A glutamate in a loop stands out at this site: it gives a binder a negative charge to pair with, amid a surface that is otherwise largely greasy. The target is the DUF7336 domain-containing protein from Nocardia, and the binder is a nanobody. Every structure and every binding outcome described here is computed by structure prediction; none has been measured.

Target sequence: MGSVFLLEHVYQNDDREEERKRIGVYESEEDARNAILRLHDQPGFRDYPENFVVQPYEVDKSYWSEGYDDTDQGR
Starting binder sequence: QVQLQESGGGLVQAGGSLRLSCAASGRTSNINSMGWFRQAPGKEREFVAAVILSLDLAYNADSVKGRFTISRDNAKNTVSLQMNSLKPEDTAVYYCAALVRDRSSGKPERYWGQGTQVTVSS

This is the structural model for those sequences.
Amino acid sequence: MGSVFLLEHVYQNDDREEERKRIGVYESEEDARNAILRLHDQPGFRDYPENFVVQPYEVDKSYWSEGYDDTDQGR
Amino acid sequence: QVQLQESGGGLVQAGGSLRLSCAASGRTSNINSMGWFRQAPGKEREFVAAVILSLDLAYNADSVKGRFTISRDNAKNTVSLQMNSLKPEDTAVYYCAALVRDRSSGKPERYWGQGTQVTVSS
């Protein structure tokens, strides 16, 4: 089973509130990298060009190892 | 928190090369990305280059593409900026930056170094 990659752009605005844009979920790390290369100099991103965050998630992997409340992942 | 220390600035002739380094210390496991910005006298601070650490992905501003290369020393939480073919318009204070995601608050925070002067003489 592989991983998927969530790509976001995240910064604090002038009111010190978090601005978060979910850009996409990609089947490969290379697709997330290509999205960053395409976007970092575009309006909406270029004022914070280093603020891309990639989070991998393993497909079919539970992040609760001991049977806690599994509805947290299925909601 | 994260502390950033730049080194490697100085005076160099046009066409020359210089290598800047930025060492991160403190809670470095929370660093998402590192990069370089610069500010020339009378101008606004501008982006130069960044690396996303988890991807080892580097990219540059168009103004320095082909001349500057950011790289990461994976053993030291250090990034370097190799600057080749320097021009007088590259004269600026160069600042290291790091984007940190605070694990307790989740807030994205940008940290800055103190800056290092690069002067390119004609």
């Amino acid at each position: 089973m592989g991983s998927v990659f969530l790509l976001e752009h995240v910064y604090q605005n002038d009111d010190r509130e978090e601005e978060r844009k979910r850009i996409g979920v990609y089947e490969s790390e290379e697709d997330a990298r290509n999205a960053i290369l395409r976007l970092h100099d575009q309006p909406g991103f270029r004022d914070y060009p280093e603020n891309f965050v990639v989070q991998p998630y393993e497909v079919d992997k539970s992040y609760w190892s001991e049977g806690y409340d599994d509805t947290d992942q299925g909601r | 928190q994260v502390q950033l220390q730049e080194s490697g600035g100085g005076l160099v002739q046009a066409g020359g090369s210089l290598r800047l380094s930025c060492a991160a210390s403190g809670r470095t496991s929370n660093i998402n990305s590192m990069g370089w910005f610069r500010q020339a006298p009378g101008k606004e601070r501008e982006f130069v280059a960044a690396v996303i650490l988890s991807l080892d992905l580097a990219y540059n501003a168009d103004s320095v593409k082909g001349r500057f290369t950011i790289s990461r020393d994976n053993a030291k939480n250090t990034v370097s900026l190799q600057m080749n073919s320097l021009k007088p318009e590259d004269t600026a204070v160069y600042y290291c930056a790091a984007l940190v995601r605070d694990r307790s608050s989740g807030k994205p925070e940008r940290y800055w170094g103190q800056g290092t002067q690069v002067t390119v003489s004609s």

Residues are numbered sequentially along each chain. The glutamate is the target's Glu50, and the binder's Arg110 forms a salt bridge with it. Nearby, the binder's Leu55, Leu57 and Tyr59 cover the target's helices around Arg33, Ile36 and Leu37, while its Pro108 rests on Val10, Tyr11, Gln12 and Glu18. This starting binder is the first working design.

### Trial 1: positions 32 and 101

The variant with glycine in place of Asn32 and histidine in place of Arg101 is predicted to bind the target worse, so the working design stays. Asn32, in CDR1, uses its side chain to hydrogen-bond the backbone of the target's Phe52. Arg101, in CDR3, packs on the target's Val53, although it sits near the like-charged Arg20. Neither replacement keeps a steady contact. Glycine has no side chain with which to make the lost hydrogen bond, a likely part of the cost, but the two mutations are not separated here.

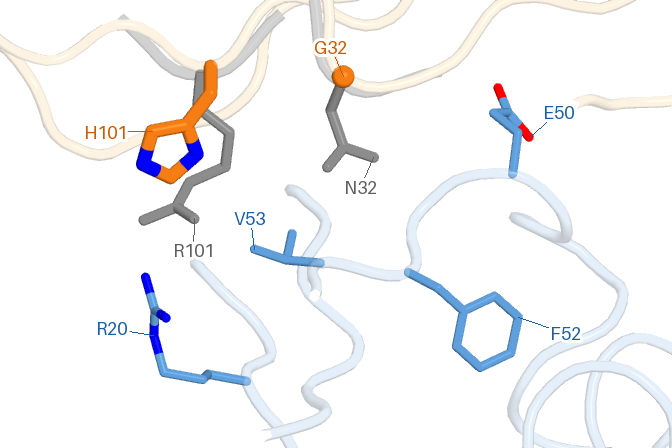
Glycine at position 32 and histidine at 101, near the target's Arg20, Glu50, Phe52 and Val53; the old side chains are gray, the new ones orange and the target's residues blue. Only one of the repeated predictions is pictured each time, with dashes for its possible hydrogen bonds; the discussion ignores those that don't recur across predictions.

### Trial 2: positions 59 and 109

Incorporating isoleucine in place of Tyr59 and aspartate in place of Glu109 is expected to reduce affinity, and the working design is unchanged. In CDR2, Tyr59 packs on the target's Ile36, Leu37, His40 and Pro49, and its side chain hydrogen-bonds the backbone of Pro49. Ile59 touches only Ile36 and His40. Isoleucine has no polar group to replace the tyrosine hydroxyl, which probably matters. Position 109, in CDR3, has no steady target contact before or after.

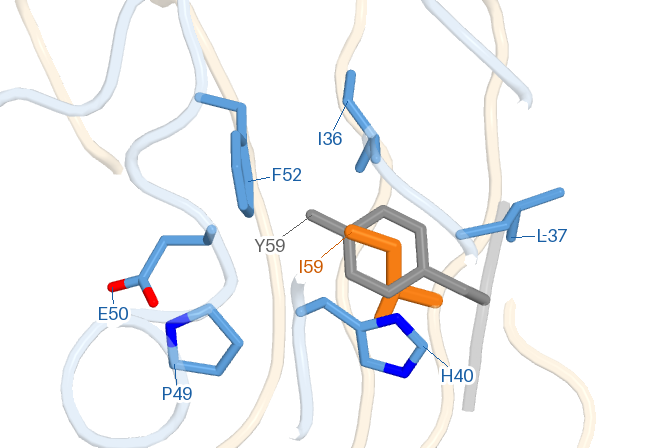
Isoleucine at position 59, with the target's Ile36, Leu37, His40, Pro49, Glu50 and Phe52.

### Trial 3: position 101

The binder bearing glycine in place of Arg101 is predicted to engage the target less tightly than the working design does, and it is set aside. This mutation stands alone, so the loss belongs to it. The arginine's packing on the target's Val53 disappears, and the neighboring Pro108 loses touch with Tyr11 and Glu18. Removing the side chain also removes a like charge near Arg20, yet the lost packing appears to cost more than that relief returns.

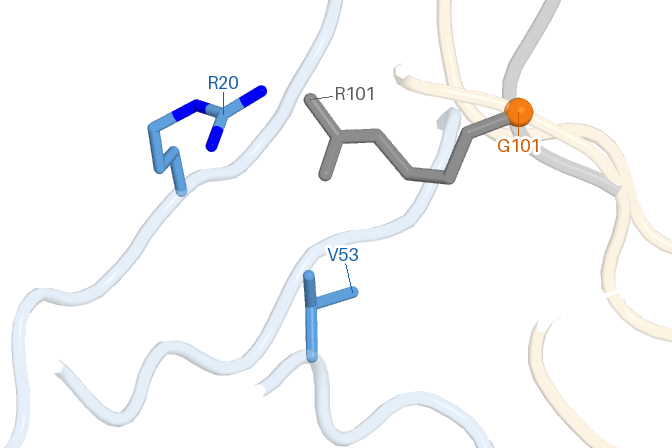
Glycine at position 101, with the target's Arg20 and Val53.

### Trial 4: positions 33 and 55

With asparagine in place of Ser33 and tryptophan in place of Leu55 on the binder, predicted binding is far down against the working design, which stays. Ser33, in CDR1, packs on the target's Glu50 and hydrogen-bonds its backbone. Leu55, in CDR2, packs on Glu29, Arg33 and Val54, and its own backbone hydrogen-bonds Arg33. For the variant, the model finds no placement it can trust, so no new contacts can be read. Both replacements are larger, and crowding may be the reason.

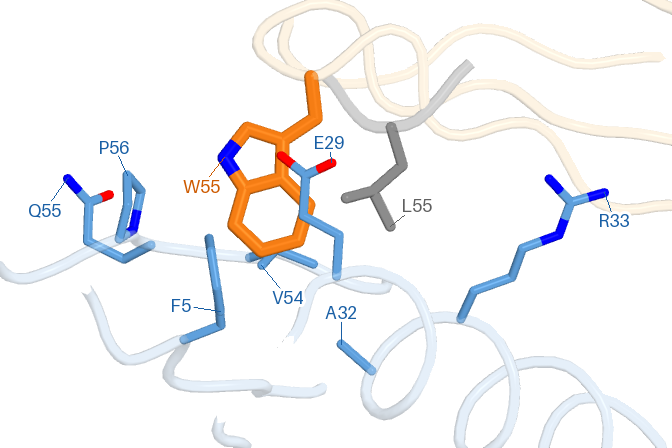
Tryptophan at position 55, with the target's Phe5, Glu29, Ala32, Arg33, Val54, Gln55 and Pro56.

### Trial 5: positions 50 and 110

The variant with aspartate in place of Ala50 and lysine in place of Arg110 is predicted to bind the target far worse, and it is dropped. Ala50, in CDR2, packs on the target's Glu50; Arg110, in CDR3, forms the salt bridge with that residue and packs on Tyr48. Again no reliable pose emerges. Lysine keeps the positive charge, whereas aspartate brings a negative charge toward Glu50, so repulsion is a plausible cause. The pair was not split to check.

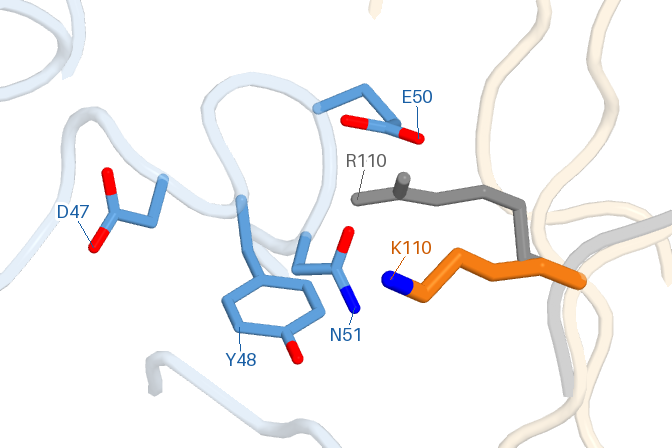
Lysine at position 110, laid onto the earlier design's pose, with the target's Asp47, Tyr48, Glu50 and Asn51.

### Trial 6: positions 32 and 54

Incorporating isoleucine in place of Asn32 and glycine in place of Ser54 is predicted to reduce affinity, so the working design remains. Ile32 gains packing on the target's Val53 but gives up the hydrogen bond to the backbone of Phe52. Isoleucine's side chain cannot form hydrogen bonds, and the new greasy contact seems not to compensate. Ser54, in CDR2, makes only slight contact with Glu29 and Val54, and glycine there does little more than brush Glu29.

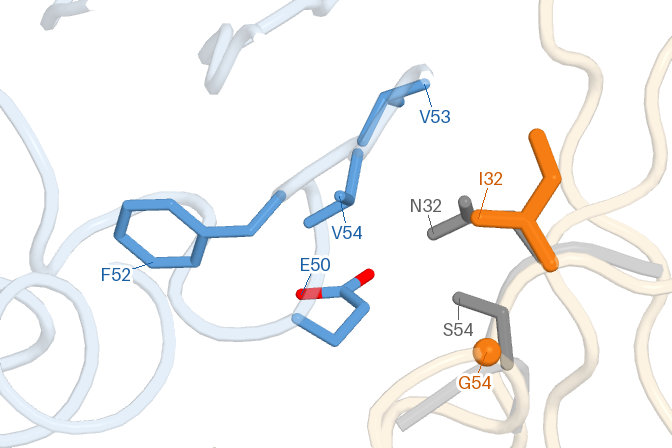
Isoleucine at position 32 and glycine at 54, with the target's Glu50, Phe52, Val53 and Val54.

### Trial 7: position 109

The binder bearing tyrosine in place of Glu109 is predicted to engage the target more tightly than the working design does, and it becomes the new working design. Glu109 had no steady contact. Tyr109 packs on the target's Gln12, and the backbone of neighboring Pro108 now hydrogen-bonds the same residue. The larger aromatic side chain probably helps by covering surface that the glutamate left untouched.

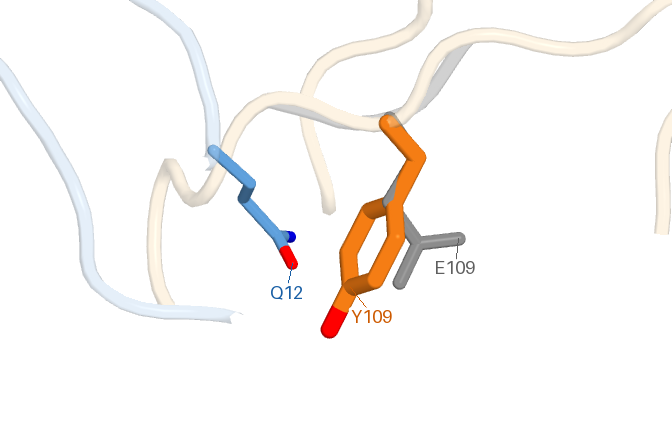
Tyrosine at position 109, with the target's Gln12.

### Trial 8: positions 57 and 108

With tryptophan in place of Leu57 and tyrosine in place of Pro108 on the binder, predicted binding is up against the working design, and both mutations are carried forward. Trp57, in CDR2, packs on the same target residues as the leucine did: Arg33, Ile36 and Leu37. Position 108 changes more. Pro108 packed on Val10, Tyr11, Gln12 and Glu18; Tyr108 packs on Val10, Arg20 and Val53, and its backbone hydrogen-bonds both Gln12 and Glu18. Some contacts elsewhere are lost, including Ser33's packing on Glu50. The new contacts point to Tyr108 as the likelier contributor, but this trial alone cannot settle it.

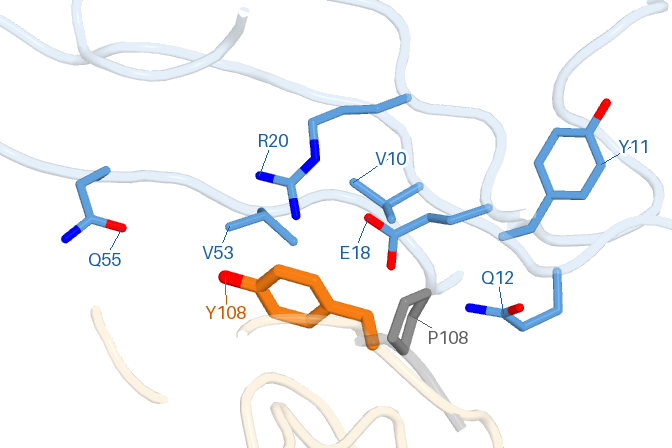
Tyrosine at position 108, with the target's Val10, Tyr11, Gln12, Glu18, Arg20, Val53 and Gln55.

### Trial 9: positions 57 and 107

The variant with leucine in place of Trp57 and arginine in place of Lys107 is predicted to show no real gain or loss, so the working design keeps Trp57 and Lys107. Leu57 packs on the same three target residues as the tryptophan. Arg107, in CDR3, still packs on Glu18 and adds a side-chain hydrogen bond to the backbone of Arg16. Both side chains at 57 are hydrophobic, which may be what this spot needs, though a small effect at one position could hide one at the other.

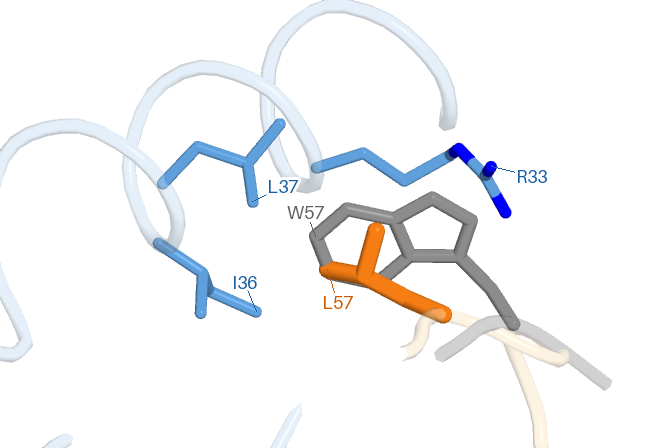
Leucine at position 57, with the target's Arg33, Ile36 and Leu37.

### Trial 10: positions 57 and 59

Incorporating valine in place of Trp57 and aspartate in place of Tyr59 is expected to reduce affinity sharply, and the working design stands. Trp57 covers the target's Arg33, Ile36 and Leu37, while Tyr59 packs on Ile36 and His40 and hydrogen-bonds the backbone of Pro49. The variant has no dependable pose. A charged aspartate is a poor match for Ile36, a likely part of the damage, but valine's share is unknown.

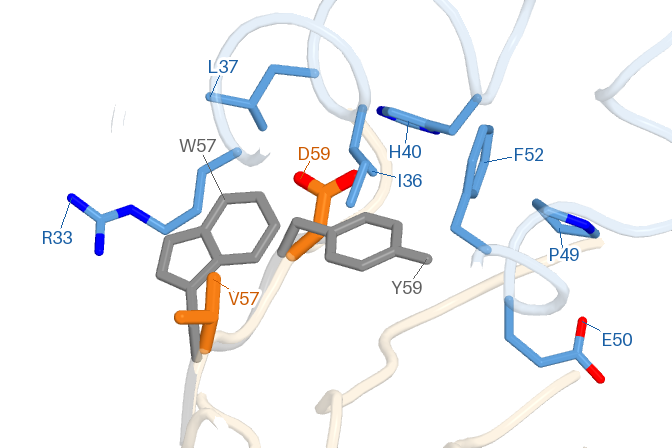
Aspartate at position 59 and valine at 57, laid onto the earlier design's pose, with the target's Arg33, Ile36, Leu37, His40, Pro49, Glu50 and Phe52.

### Trial 11: positions 54 and 101

The binder bearing phenylalanine in place of Ser54 and glutamate in place of Arg101 is predicted to engage the target more tightly than the working design does, and it takes over that role. Ser54 only grazed the target's Val54; Phe54 packs on Phe5, Val54 and Pro56. Position 101 has no steady contact in either version, since Arg101 had already lost its hold on Val53. Hydrophobic packing by Phe54 is the likelier source of the gain, although no trial tests the two mutations apart.

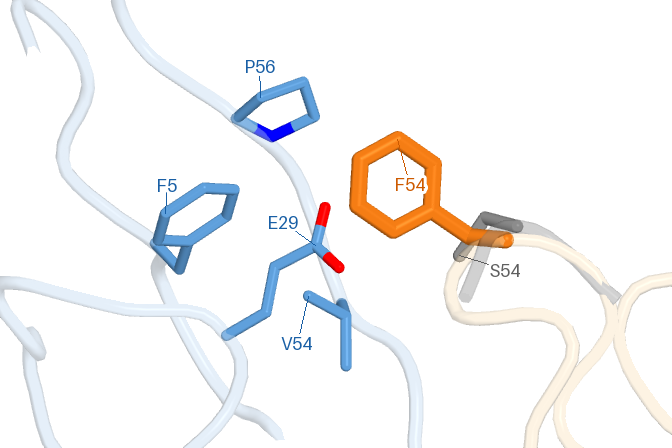
Phenylalanine at position 54, with the target's Phe5, Glu29, Val54 and Pro56.

### Trial 12: position 52

With proline in place of Ile52 on the binder, predicted binding is far down against the working design, which is kept. Ile52, in CDR2, makes only marginal contact with the target, so its own contacts do not explain so large a loss. The effects appear elsewhere: Phe54 loses Phe5, Trp57 loses Leu37, and Arg110 loses its hydrogen bond to the backbone of Asp47. Proline restricts the backbone, which may disturb the loop that carries these neighbors.

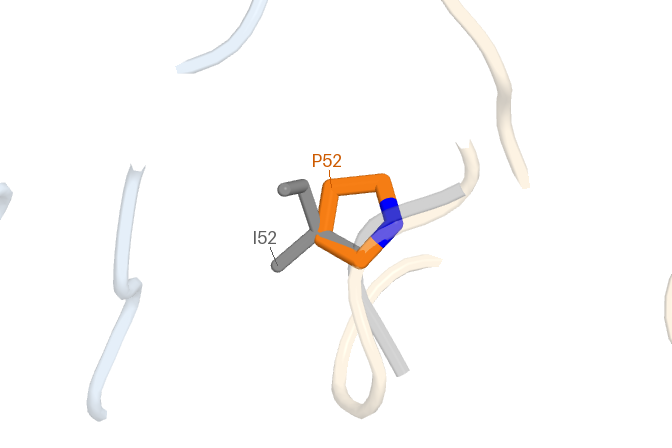
Proline at position 52, with the old binder laid onto the new pose; no target residue lies close enough to be drawn.

### Trial 13: positions 55 and 108

The variant with phenylalanine in place of Leu55 and leucine in place of Tyr108 is predicted to bind the target far worse, and it is discarded. Phe55 keeps Leu55's packing on the target's Glu29 and Val54 and adds Phe5, but the whole pose shifts and Phe54 loses all its packing partners. Leu108 keeps Val10 and both backbone hydrogen bonds, yet loses Arg20 and Val53. Leucine is smaller than tyrosine and not aromatic, which may account for that lost reach.

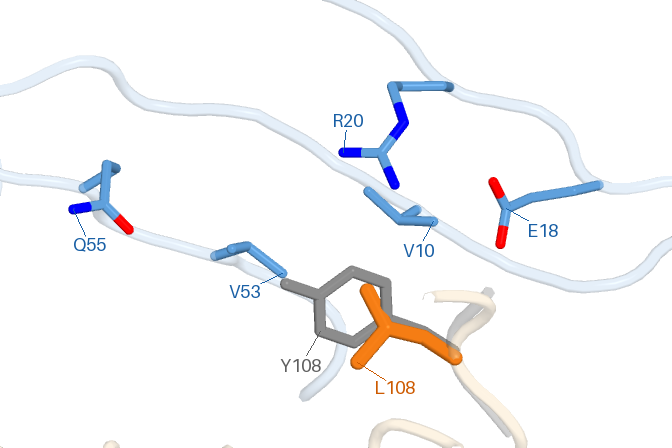
Leucine at position 108, with the target's Val10, Glu18, Arg20, Val53 and Gln55.

### Trial 14: position 55

Incorporating isoleucine in place of Leu55 is predicted to reduce affinity, so Leu55 stays. The mutation is made alone and is conservative: Ile55 still packs on the target's Glu29 and Val54. The visible change is next door, where Phe54 loses its packing on Phe5. The differently branched side chain may disturb that neighbor, but the contacts explain the result only in part.

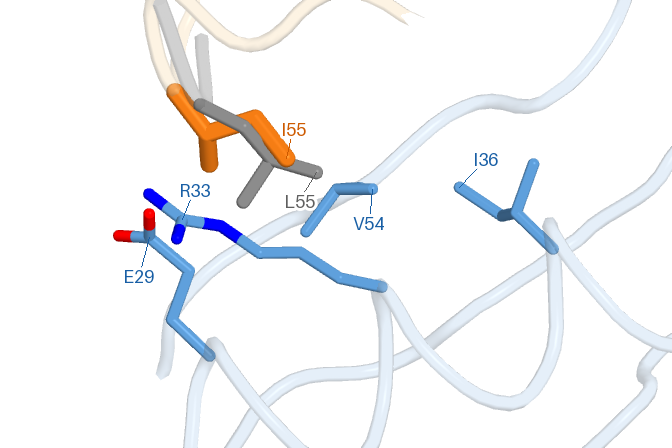
Isoleucine at position 55, with the target's Glu29, Arg33, Ile36 and Val54.

### Trial 15: positions 54 and 108

The binder bearing arginine in place of Phe54 and valine in place of Tyr108 is predicted to engage the target far less tightly than the working design does, and it goes no further. Arg54 hydrogen-bonds the backbone of the target's Val54 and packs on Pro56, but loses Phe5. Val108 keeps Val10 and the backbone hydrogen bond to Glu18, losing Arg20, Val53 and the bond to Gln12. Both positions give up aromatic packing, a probable cause that cannot be divided between them.

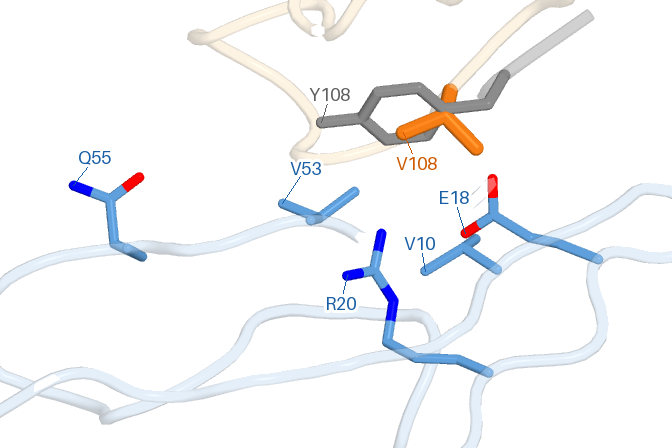
Valine at position 108, with the target's Val10, Glu18, Arg20, Val53 and Gln55.

### Trial 16: positions 99 and 108

With tyrosine in place of Leu99 and leucine in place of Tyr108 on the binder, predicted binding is far down against the working design, which remains. Tyr99, in CDR3, keeps Leu99's packing on the target's Asn51 and gains Val10, both by packing and by a hydrogen bond to its backbone. Leu108 again loses Arg20 and Val53. The pose shifts, and Gly106 and Lys107 lose their contacts with Arg20 and Glu18. The smaller side chain at 108 may contribute, but Tyr99 could equally be responsible.

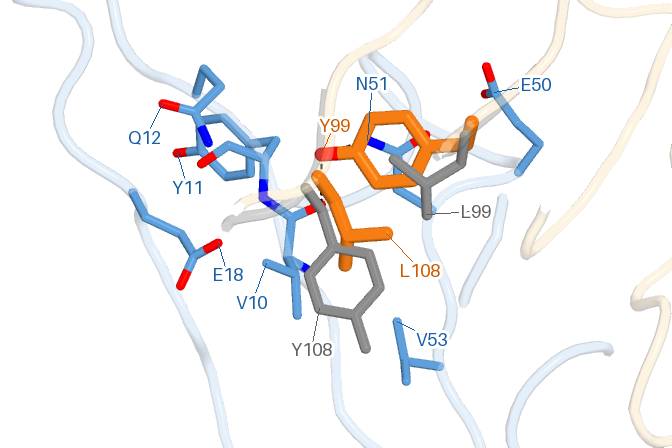
Leucine at position 108 and tyrosine at 99, with the target's Val10, Tyr11, Gln12, Glu18, Glu50, Asn51 and Val53.

### Trial 17: positions 52 and 110

The variant with glycine in place of Ile52 and tyrosine in place of Arg110 is predicted to bind the target far worse, and the working design is retained. Arg110 forms the salt bridge with the target's Glu50, packs on Tyr48 and hydrogen-bonds the backbone of Asp47. Tyr110 packs on Glu50 and hydrogen-bonds Asn51 instead. Tyrosine carries no positive charge, so the salt bridge is gone, a likely part of the loss. Gly52 makes no steady contact, and its share is unresolved.

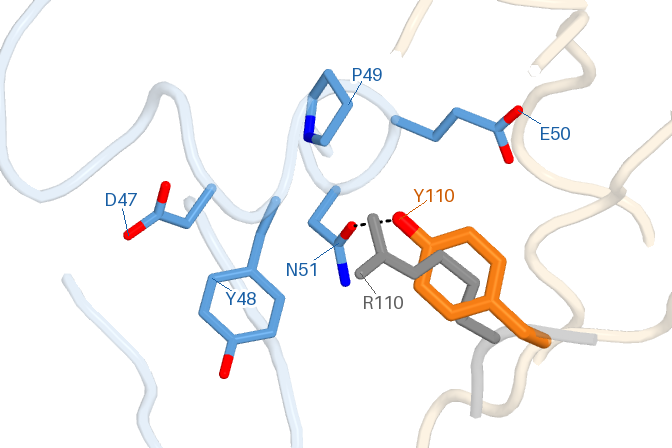
Tyrosine at position 110, with the target's Asp47, Tyr48, Pro49, Glu50 and Asn51.

### The final design

The best design overall is the one from Trial 11. It carries Phe54, Trp57, Glu101, Tyr108 and Tyr109, and is predicted to bind far better than the starting binder.

Final binder sequence: QVQLQESGGGLVQAGGSLRLSCAASGRTSNINSMGWFRQAPGKEREFVAAVILFLDWAYNADSVKGRFTISRDNAKNTVSLQMNSLKPEDTAVYYCAALVEDRSSGKYYRYWGQGTQVTVSS

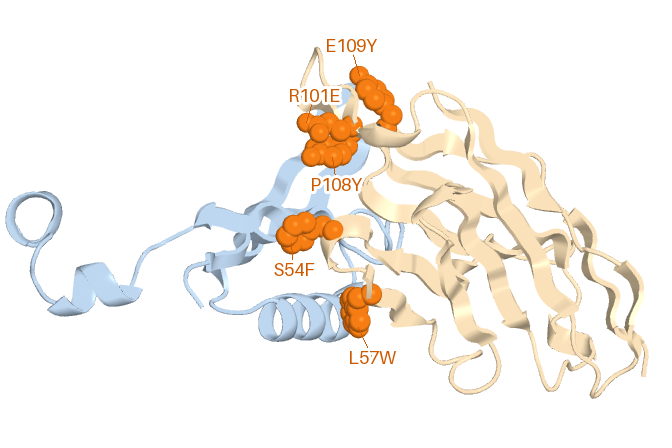
The whole final complex, with the target in pale blue, the binder in pale orange, and the side chains that differ from the start as orange spheres.

### What this target wants from a binder

The predictions favor a binder that pairs a positive charge with the target's Glu50 and covers the surrounding surface with well-fitted hydrophobic and aromatic side chains.

In CDR3, they favor arginine at 110, where it meets Glu50, Tyr48 and Asp47; lysine and tyrosine both fared far worse, each alongside another mutation. Tyrosine at 109 has the clearest support, having been tested alone. Tyrosine at 108 reaches Val10, Arg20 and Val53, and every trial that shrinks it to leucine or valine does far worse, though never as the only change. Position 101 depends on context: losing arginine hurt the starting design, yet glutamate is accepted in the final one.

In CDR2, the predictions favor phenylalanine at 54 against Phe5, Val54 and Pro56, and leucine at 55, where even isoleucine is worse. Position 57 seems to accept tryptophan or leucine over Arg33, Ile36 and Leu37. Tyrosine at 59 combines packing with a hydrogen bond to Pro49. In CDR1, asparagine at 32 supplies a hydrogen bond to Phe52 that neither glycine nor isoleucine replaces.

The main things to avoid are proline at 52, despite that residue's slight contact with the target, and, more tentatively, negative charge at 50 or 59. Gaining a contact is not enough in itself: several variants gain one and are still predicted to bind worse, often when neighboring contacts are lost.